Client: My target is a bacterial cupin type-2 domain-containing protein: MQSKNIFSDIPASLKEEFFETLLSSKNIKIERIISYGHVTKEGEWYDQSQNEWVILLSGEAVLLFVDGEEVHLRGGDYINIPAHKKHRVSWTTPKQESVWLAIHY

The starting nanobody, numbered sequentially rather than by an antibody scheme, is: QVQLVESGGGLVQAGGSLTLSCVASGRTYELNTVGWFRQAPGKEREFVAAINLNRGLTNYADSVKGRFTISRDDAKNTVYLQMNSLKPEETAVYYCAAAVDTLSPRLAEYYDYWGQGTQVTVSS

Predicted structure:
């Protein structure tokens, strides 16, 4: 068996958020997300069929929910987002990579 | 591992509407993105629209924005392309494509699976 590091192999230049599948099965999907000042396009909202447990491993970000709630995240912060709870990334720090781990279940 | 089958193509008059379907089978839980591309005779294949299956985000080519809508039915493993106000220059073979990753939904090179295509003909 070989280990991998979630902080390695980050692309040097990103035009938009970088989503990478780490594991995919019938019941669970795990992805790494890399942001560098990127946000969800204005007027667009995530509306997901699965629950999402997501942790910000490094960096800084703000999630905005359709009811107006803002959740501020920094390294080590996590949140569980229920299926169909509309949300968007309203800000990520432009000063460094923000590395996310998302689990869809 | 994944098979894609398009349907719904045909002949339609300019200004008309048509709905394309793309049914996925096999290991469909591996997929993150489904996209539509088209290729007119003598032209390069071009991006039309894409949808992220996890997050629901959509992308449209500028030439179709506001007229075409991509949507999905997860229970049927089906992605739809609703095409309204069709123009003769949109005559092409339309291809469904699917990708494991979501890197660049507009670039054909990032798609792992392709359907055989369905012909759309828009007459004047």
């Amino acid at each position: 068996m070989q280990s991998k590091n979630i902080f390695s192999d980050i692309p040097a230049s990103l035009k938009e958020e970088f989503f990478e599948t780490l594991l995919s099965s019938k019941n669970i999907k795990i992805e790494r997300i890399i942001s560098y000042g990127h946000v969800t396009k204005e007027g667009e909202w995530y509306d997901q069929s699965q629950n999402e447990w997501v942790i910000l491993l490094s960096g800084e970000a703000v999630l905005l929910f359709v009811d107006g709630e803002e959740v501020h995240l920094r390294g080590g912060d996590y949140i569980n987002i229920p299926a169909h709870k509309k949300h968007r990334v309203s800000w990520t720090t432009p000063k460094q990579e923000s590395v996310w781990l998302a689990i869809h279940y | 591992q994944v098979q894609l089958v398009e349907s719904g193509g045909g002949l339609v008059q300019a200004g008309g509407s048509l709905t394309l379907s793309c049914v996925a089978s096999g290991r469909t839980y591996e997929l993150n993105t489904v996209g539509w591309f088209r290729q007119a005779p003598g032209k390069e294949r071009e991006f039309v629209a894409a949808i992220n299956l996890n997050r629901g985000l959509t992308n449209y080519a500028d030439s179709v924005k506001g007229r075409f809508t991509i949507s999905r039915d997860d229970a049927k493993n089906t992605v739809y392309l609703q095409m309204n106000s069709l123009k003769p220059e949109e005559t092409a073979v339309y291809y469904c494509a699917a990708a494991v990753d979501t890197l660049s939904p507009r670039l054909a090179e990032y798609y792992d699976y392709w359907g055989q295509g369905t012909q759309v003909t828009v007459s004047s």

How does it sit?

Consultant: The binder's CDR1 lies along target Ser24, Ser25, Lys26 and Lys29. From CDR2, Arg55 reaches the target's acidic Glu31 and Glu52, while CDR3 follows the strand from target Phe18 to Thr21. All structures and binding changes here are computed predictions, not measurements.

Client: Take glutamate 30 to aspartate with leucine 57 to arginine. Glu30 grazes target Ser24 and Lys29; Leu57 rests on target Glu44 and Tyr46. Gain, loss or neutral?

Consultant: A predicted loss, with no reliable pose to explain it. Arginine may suit Tyr46 less than leucine does, but neither substitution is tested alone.

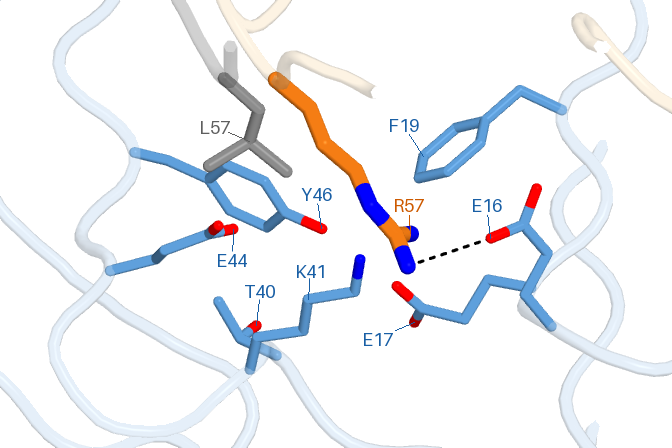
Leucine 57 to arginine near target Glu44 and Tyr46, with the old side chain gray, the new orange and target residues blue. These views use one predicted model apiece and draw its polar contacts as dashes; the discussion ignores those that don't recur across predictions.

Client: Next are tyrosine 29 to asparagine, glutamate 30 to serine and leucine 31 to glutamine. Tyr29 lies against target Ser25 and Lys26 and makes backbone hydrogen bonds to Ser24 and Lys29; Leu31's backbone also bonds to Lys29. Tighter or looser?

Consultant: Looser, by prediction, and its placement is uncertain. Small or polar replacements could leave CDR1 less well supported.

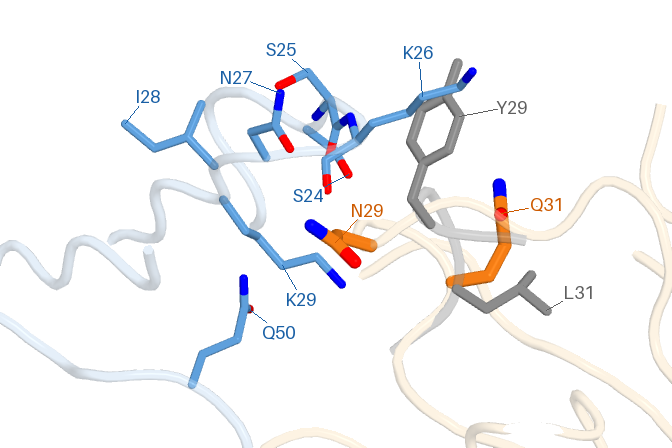
Tyrosine 29 to asparagine and leucine 31 to glutamine, overlaid on the earlier pose near target Ser25, Lys26 and Lys29.

Client: Does tyrosine 29 to phenylalanine alone, at that same patch, compromise binding?

Consultant: No, it is predicted to roughly match the starting design, which remains the working design. The hydroxyl seems dispensable, though the pose is too uncertain to show the ring's contacts.

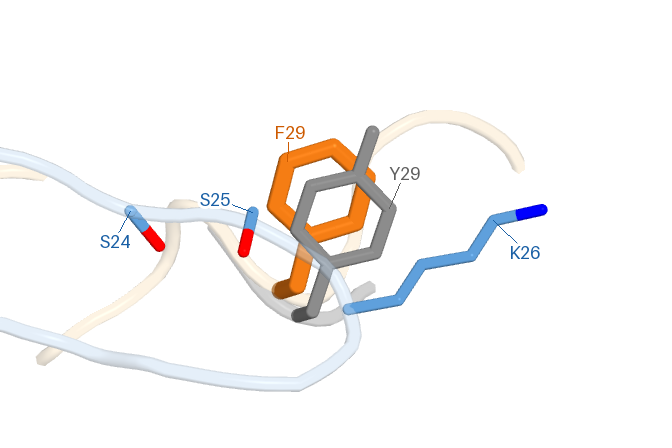
Tyrosine 29 to phenylalanine beside target Ser24, Ser25 and Lys26.

Client: What happens to affinity with tyrosine 29 to glutamate plus threonine 102 to valine? Thr102 only brushes target Phe19.

Consultant: Predicted affinity falls, and no dependable pose emerges. A negative charge near target Lys26 may not replace the ring's packing, though valine could also contribute.

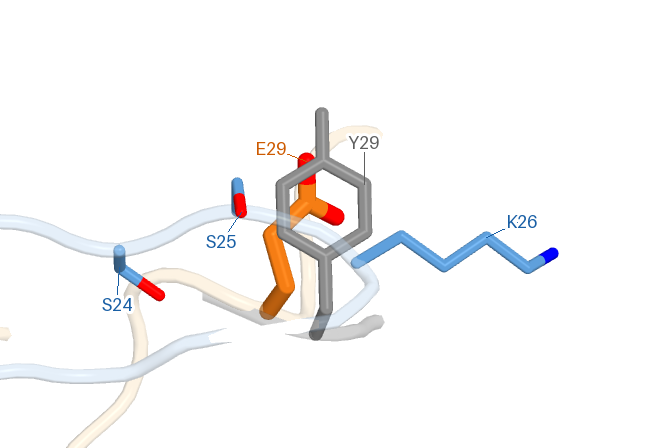
Tyrosine 29 to glutamate beside target Ser24, Ser25 and Lys26.

Client: How would you label asparagine 54 to alanine with arginine 55 to lysine? Asn54 hydrogen-bonds to target Lys29. Besides its salt bridges to Glu31 and Glu52, Arg55 lies against target Phe19, Tyr46 and Gln48, and hydrogen-bonds to Gln48 and the Asp47 backbone.

Consultant: A computed loss, without a trustworthy pose. Alanine cannot make asparagine's side-chain bond, and lysine may fit the acidic site poorly.

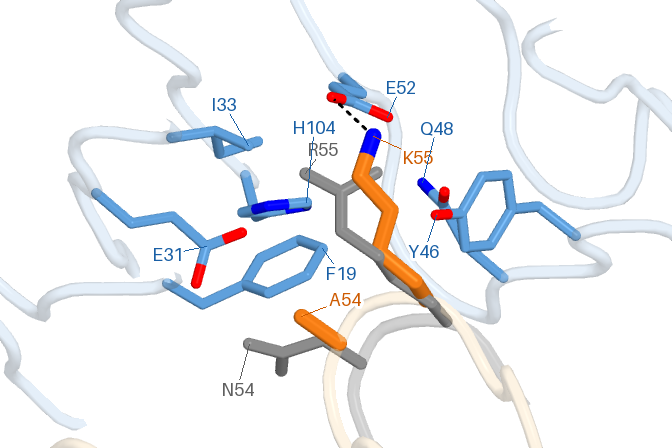
Arginine 55 to lysine and asparagine 54 to alanine, with target Glu31, Tyr46 and Glu52.

Client: Is arginine 55 to lysine by itself tighter or looser?

Consultant: Looser in the prediction, again with no settled pose. Charge alone appears insufficient: arginine's flat guanidinium group can probably bridge both glutamates in a way lysine's amine cannot.

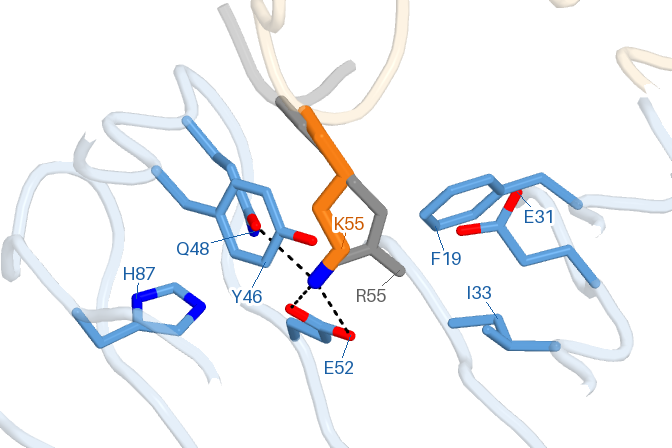
Arginine 55 to lysine among target Glu31, Gln48 and Glu52.

Client: Do arginine 55 to leucine, threonine 102 to isoleucine and proline 105 to tyrosine compromise binding? Pro105 has no consistent target contact.

Consultant: Yes, they are predicted to, and the pose is unresolved. Leucine cannot form salt bridges, a plausible cause that leaves the other substitutions unjudged.

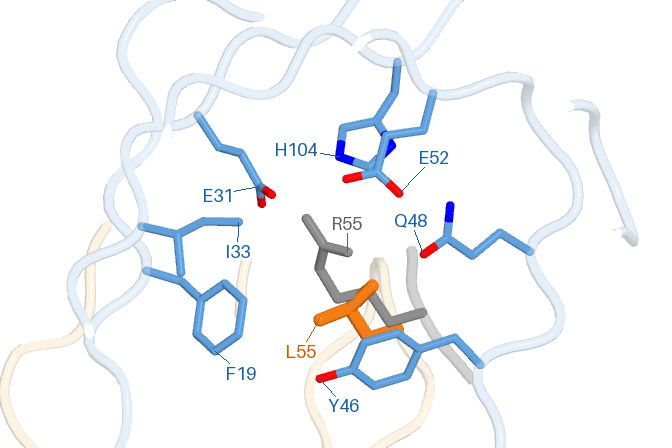
Arginine 55 to leucine among target Phe19, Glu31 and Glu52.

Client: What about leucine 31 to aspartate, asparagine 32 to valine and arginine 55 to leucine? Asn32 hydrogen-bonds to target Thr21 and Lys29.

Consultant: Modelled affinity falls, with no convincing placement. Nonpolar side chains at 32 and 55 presumably sacrifice polar bonds at both sites.

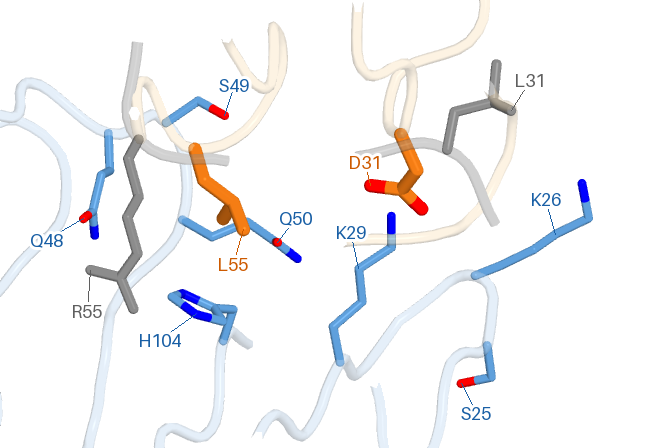
Arginine 55 to leucine and leucine 31 to aspartate, with target Lys29, Gln48 and His104.

Client: Consider threonine 58 to tyrosine, asparagine 59 to glycine and aspartate 101 to isoleucine. The originals lightly touch target Glu44, Lys41 and the Phe19 to Thr21 stretch, respectively. Gain, loss or neutral?

Consultant: An expected loss, with the pose in doubt. Such faint contacts don't explain it; the loops' shapes may change.

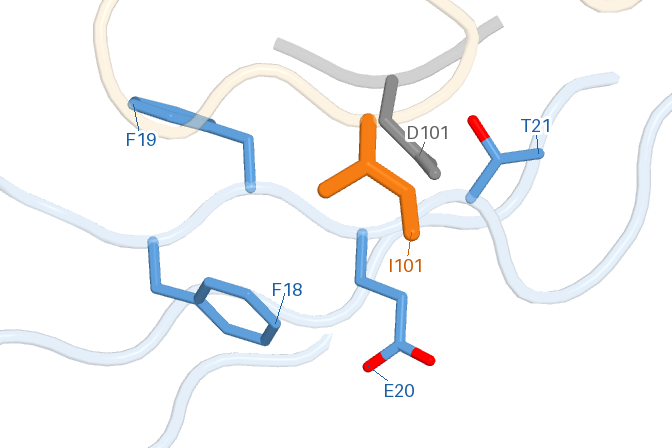
Aspartate 101 to isoleucine beside target Phe19, Glu20 and Thr21.

Client: Is tyrosine 29 to leucine with arginine 55 to threonine tighter or looser?

Consultant: Looser, as modelled, and not reliably placed. The ring by target Lys26 disappears, and threonine is probably too short to reach the glutamates, besides being uncharged.

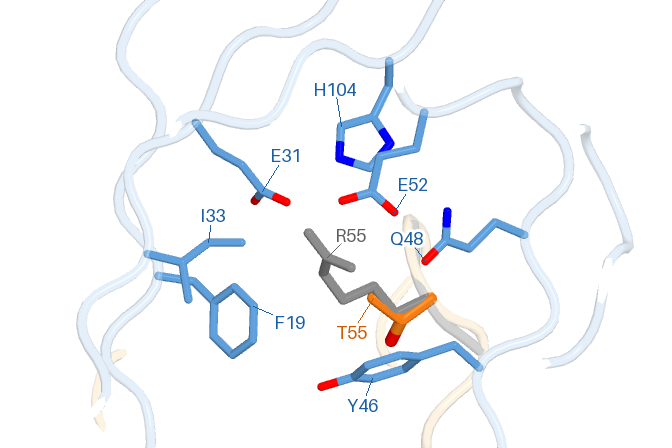
Arginine 55 to threonine, overlaid on the earlier pose near target Glu31 and Glu52.

Client: Do tyrosine 29 to arginine, asparagine 54 to aspartate and proline 105 to isoleucine compromise binding?

Consultant: Yes, according to the prediction, which offers no firm pose. Arg29 might be repelled by target Lys26, but the effects cannot be separated. The working design is still the original.

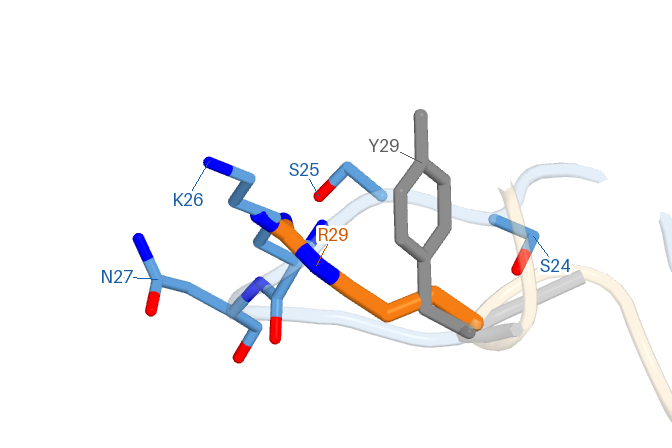
Tyrosine 29 to arginine, overlaid on the earlier pose near target Ser25 and Lys26.

Client: What happens with threonine 33 to alanine and leucine 103 to tyrosine? Thr33 has no lasting target contact; Leu103 leans on target Phe18.

Consultant: Predicted affinity rises. Tyr103 spreads across target Phe18, Phe19 and Glu20, and its backbone hydrogen-bonds to Phe19's. The broader ring plausibly helps, although Ala33, still out of contact, could act indirectly. This mutant becomes the working design.

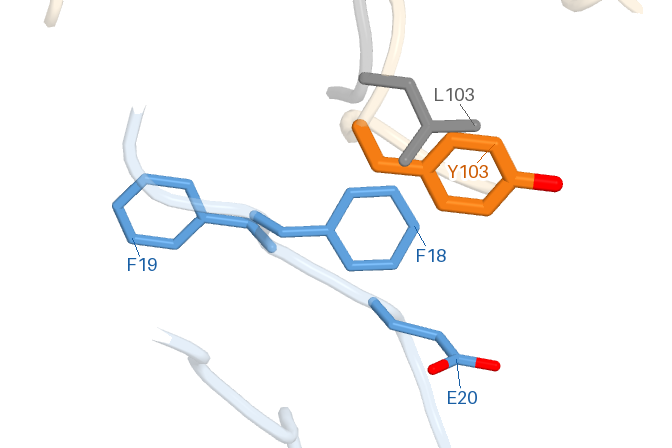
Leucine 103 to tyrosine beside target Phe18, Phe19 and Glu20.

Client: On that design, label leucine 57 to methionine, aspartate 101 to asparagine and threonine 102 to isoleucine. Here Leu57 touches target Tyr46, Asp101 bonds to Thr21's backbone, and Thr102 skims Phe19.

Consultant: A predicted gain, and all are carried forward. Met57 reaches target Phe19 as well as Tyr46. Asn101 keeps the Thr21 bond and settles against Glu20, perhaps because charge repulsion is gone. Ile102 covers Phe19 and pairs with its backbone, while Tyr103 trades Phe19 packing for target Pro11. The credit cannot be divided.

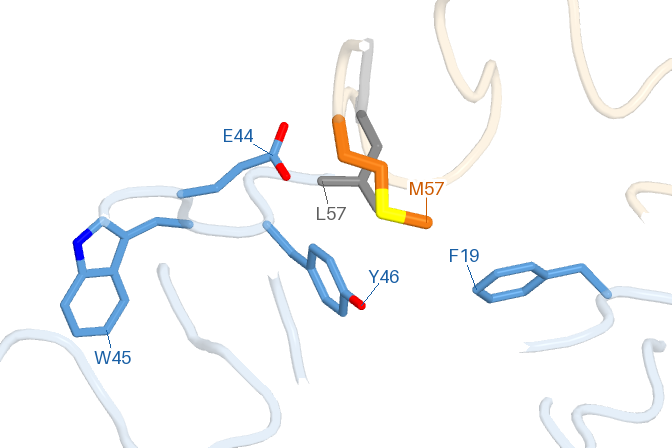
Leucine 57 to methionine near target Phe19, Glu44 and Tyr46.

Client: Now arginine 55 to lysine with isoleucine 102 to leucine. Both originals touch target Phe19, and Arg55 retains its salt bridges. Tighter or looser?

Consultant: Far looser by prediction, with no credible pose, so neither is kept. Lysine's earlier result makes it the likelier cause, though leucine may add to it.

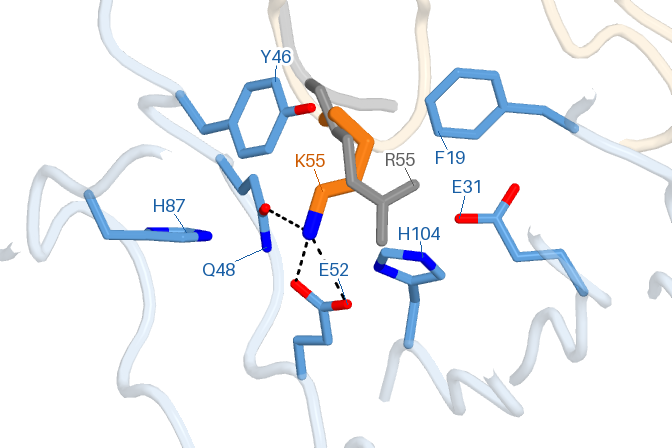
Arginine 55 to lysine among target Phe19, Glu31 and Glu52.

Client: Does asparagine 32 to serine compromise binding? Asn32 still bonds to target Thr21 and Lys29.

Consultant: No, it is a large predicted improvement, and joins the working design. Ser32 keeps the same partners, so its own contacts don't explain the gain; a smaller polar side chain may let the loops seat better. Arg55 now touches target His104, and Tyr103 bonds to Lys15's backbone. That comes despite losing the Tyr29 bond to target Ser24, Met57's contact with Phe19 and Tyr103's with Pro11, and bringing binder Lys65 near the like-charged target Lys41.

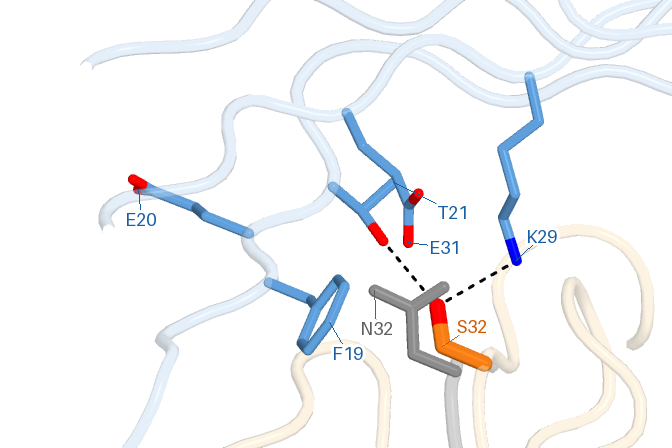
Asparagine 32 to serine near target Thr21 and Lys29.

Client: What happens with serine 32 to leucine, valine 100 to aspartate and tyrosine 103 to phenylalanine? Val100 sits against target Thr21, bonding to it through the backbone. Tyr103 covers target Leu14, Glu16 and Phe18, alongside its Lys15 bond.

Consultant: Computed affinity falls sharply. Leu32 touches target Phe19 but loses serine's hydrogen bonds. Asp100 keeps the backbone bond without the packing, and Phe103 shifts to Phe19, losing the Lys15 bond. Fresh contacts, such as Ile102 on target Phe18, apparently cannot compensate. No substitution is isolated, and none is kept.

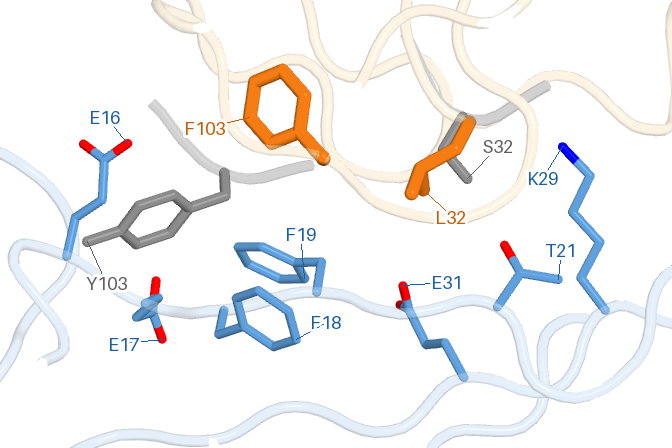
Tyrosine 103 to phenylalanine and serine 32 to leucine, with target Phe18, Phe19, Thr21 and Lys29.

Client: Which design is best overall?

Consultant: The one carrying Ser32, Ala33, Met57, Asn101, Ile102 and Tyr103. It has a confidently modelled interface and is predicted to bind far better than the start: QVQLVESGGGLVQAGGSLTLSCVASGRTYELSAVGWFRQAPGKEREFVAAINLNRGMTNYADSVKGRFTISRDDAKNTVYLQMNSLKPEETAVYYCAAAVNIYSPRLAEYYDYWGQGTQVTVSS

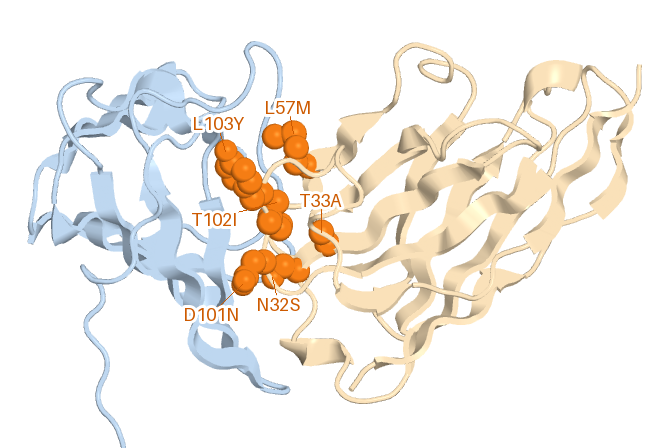
The final complex, with the target pale blue, the binder pale orange and side chains that differ from the start as orange spheres.

Client: So what does this target want?

Consultant: The predictions favor arginine at binder position 55, facing target Glu31 and Glu52, and small, polar serine at 32, bonding to Thr21 and Lys29. An aromatic ring at 29 and asparagine at 54 appear to suit the Ser24 to Lys29 stretch.

On evidence from combined substitutions, they also favor methionine at 57 against target Tyr46, and Val100, Asn101, Ile102 and Tyr103 in CDR3, supplying packing and hydrogen bonds from target Leu14 to Thr21.

Avoid replacing Arg55, even with lysine. Nonpolar residues at 32 and nonaromatic ones at 29 also look unfavorable, though each appears only alongside other changes.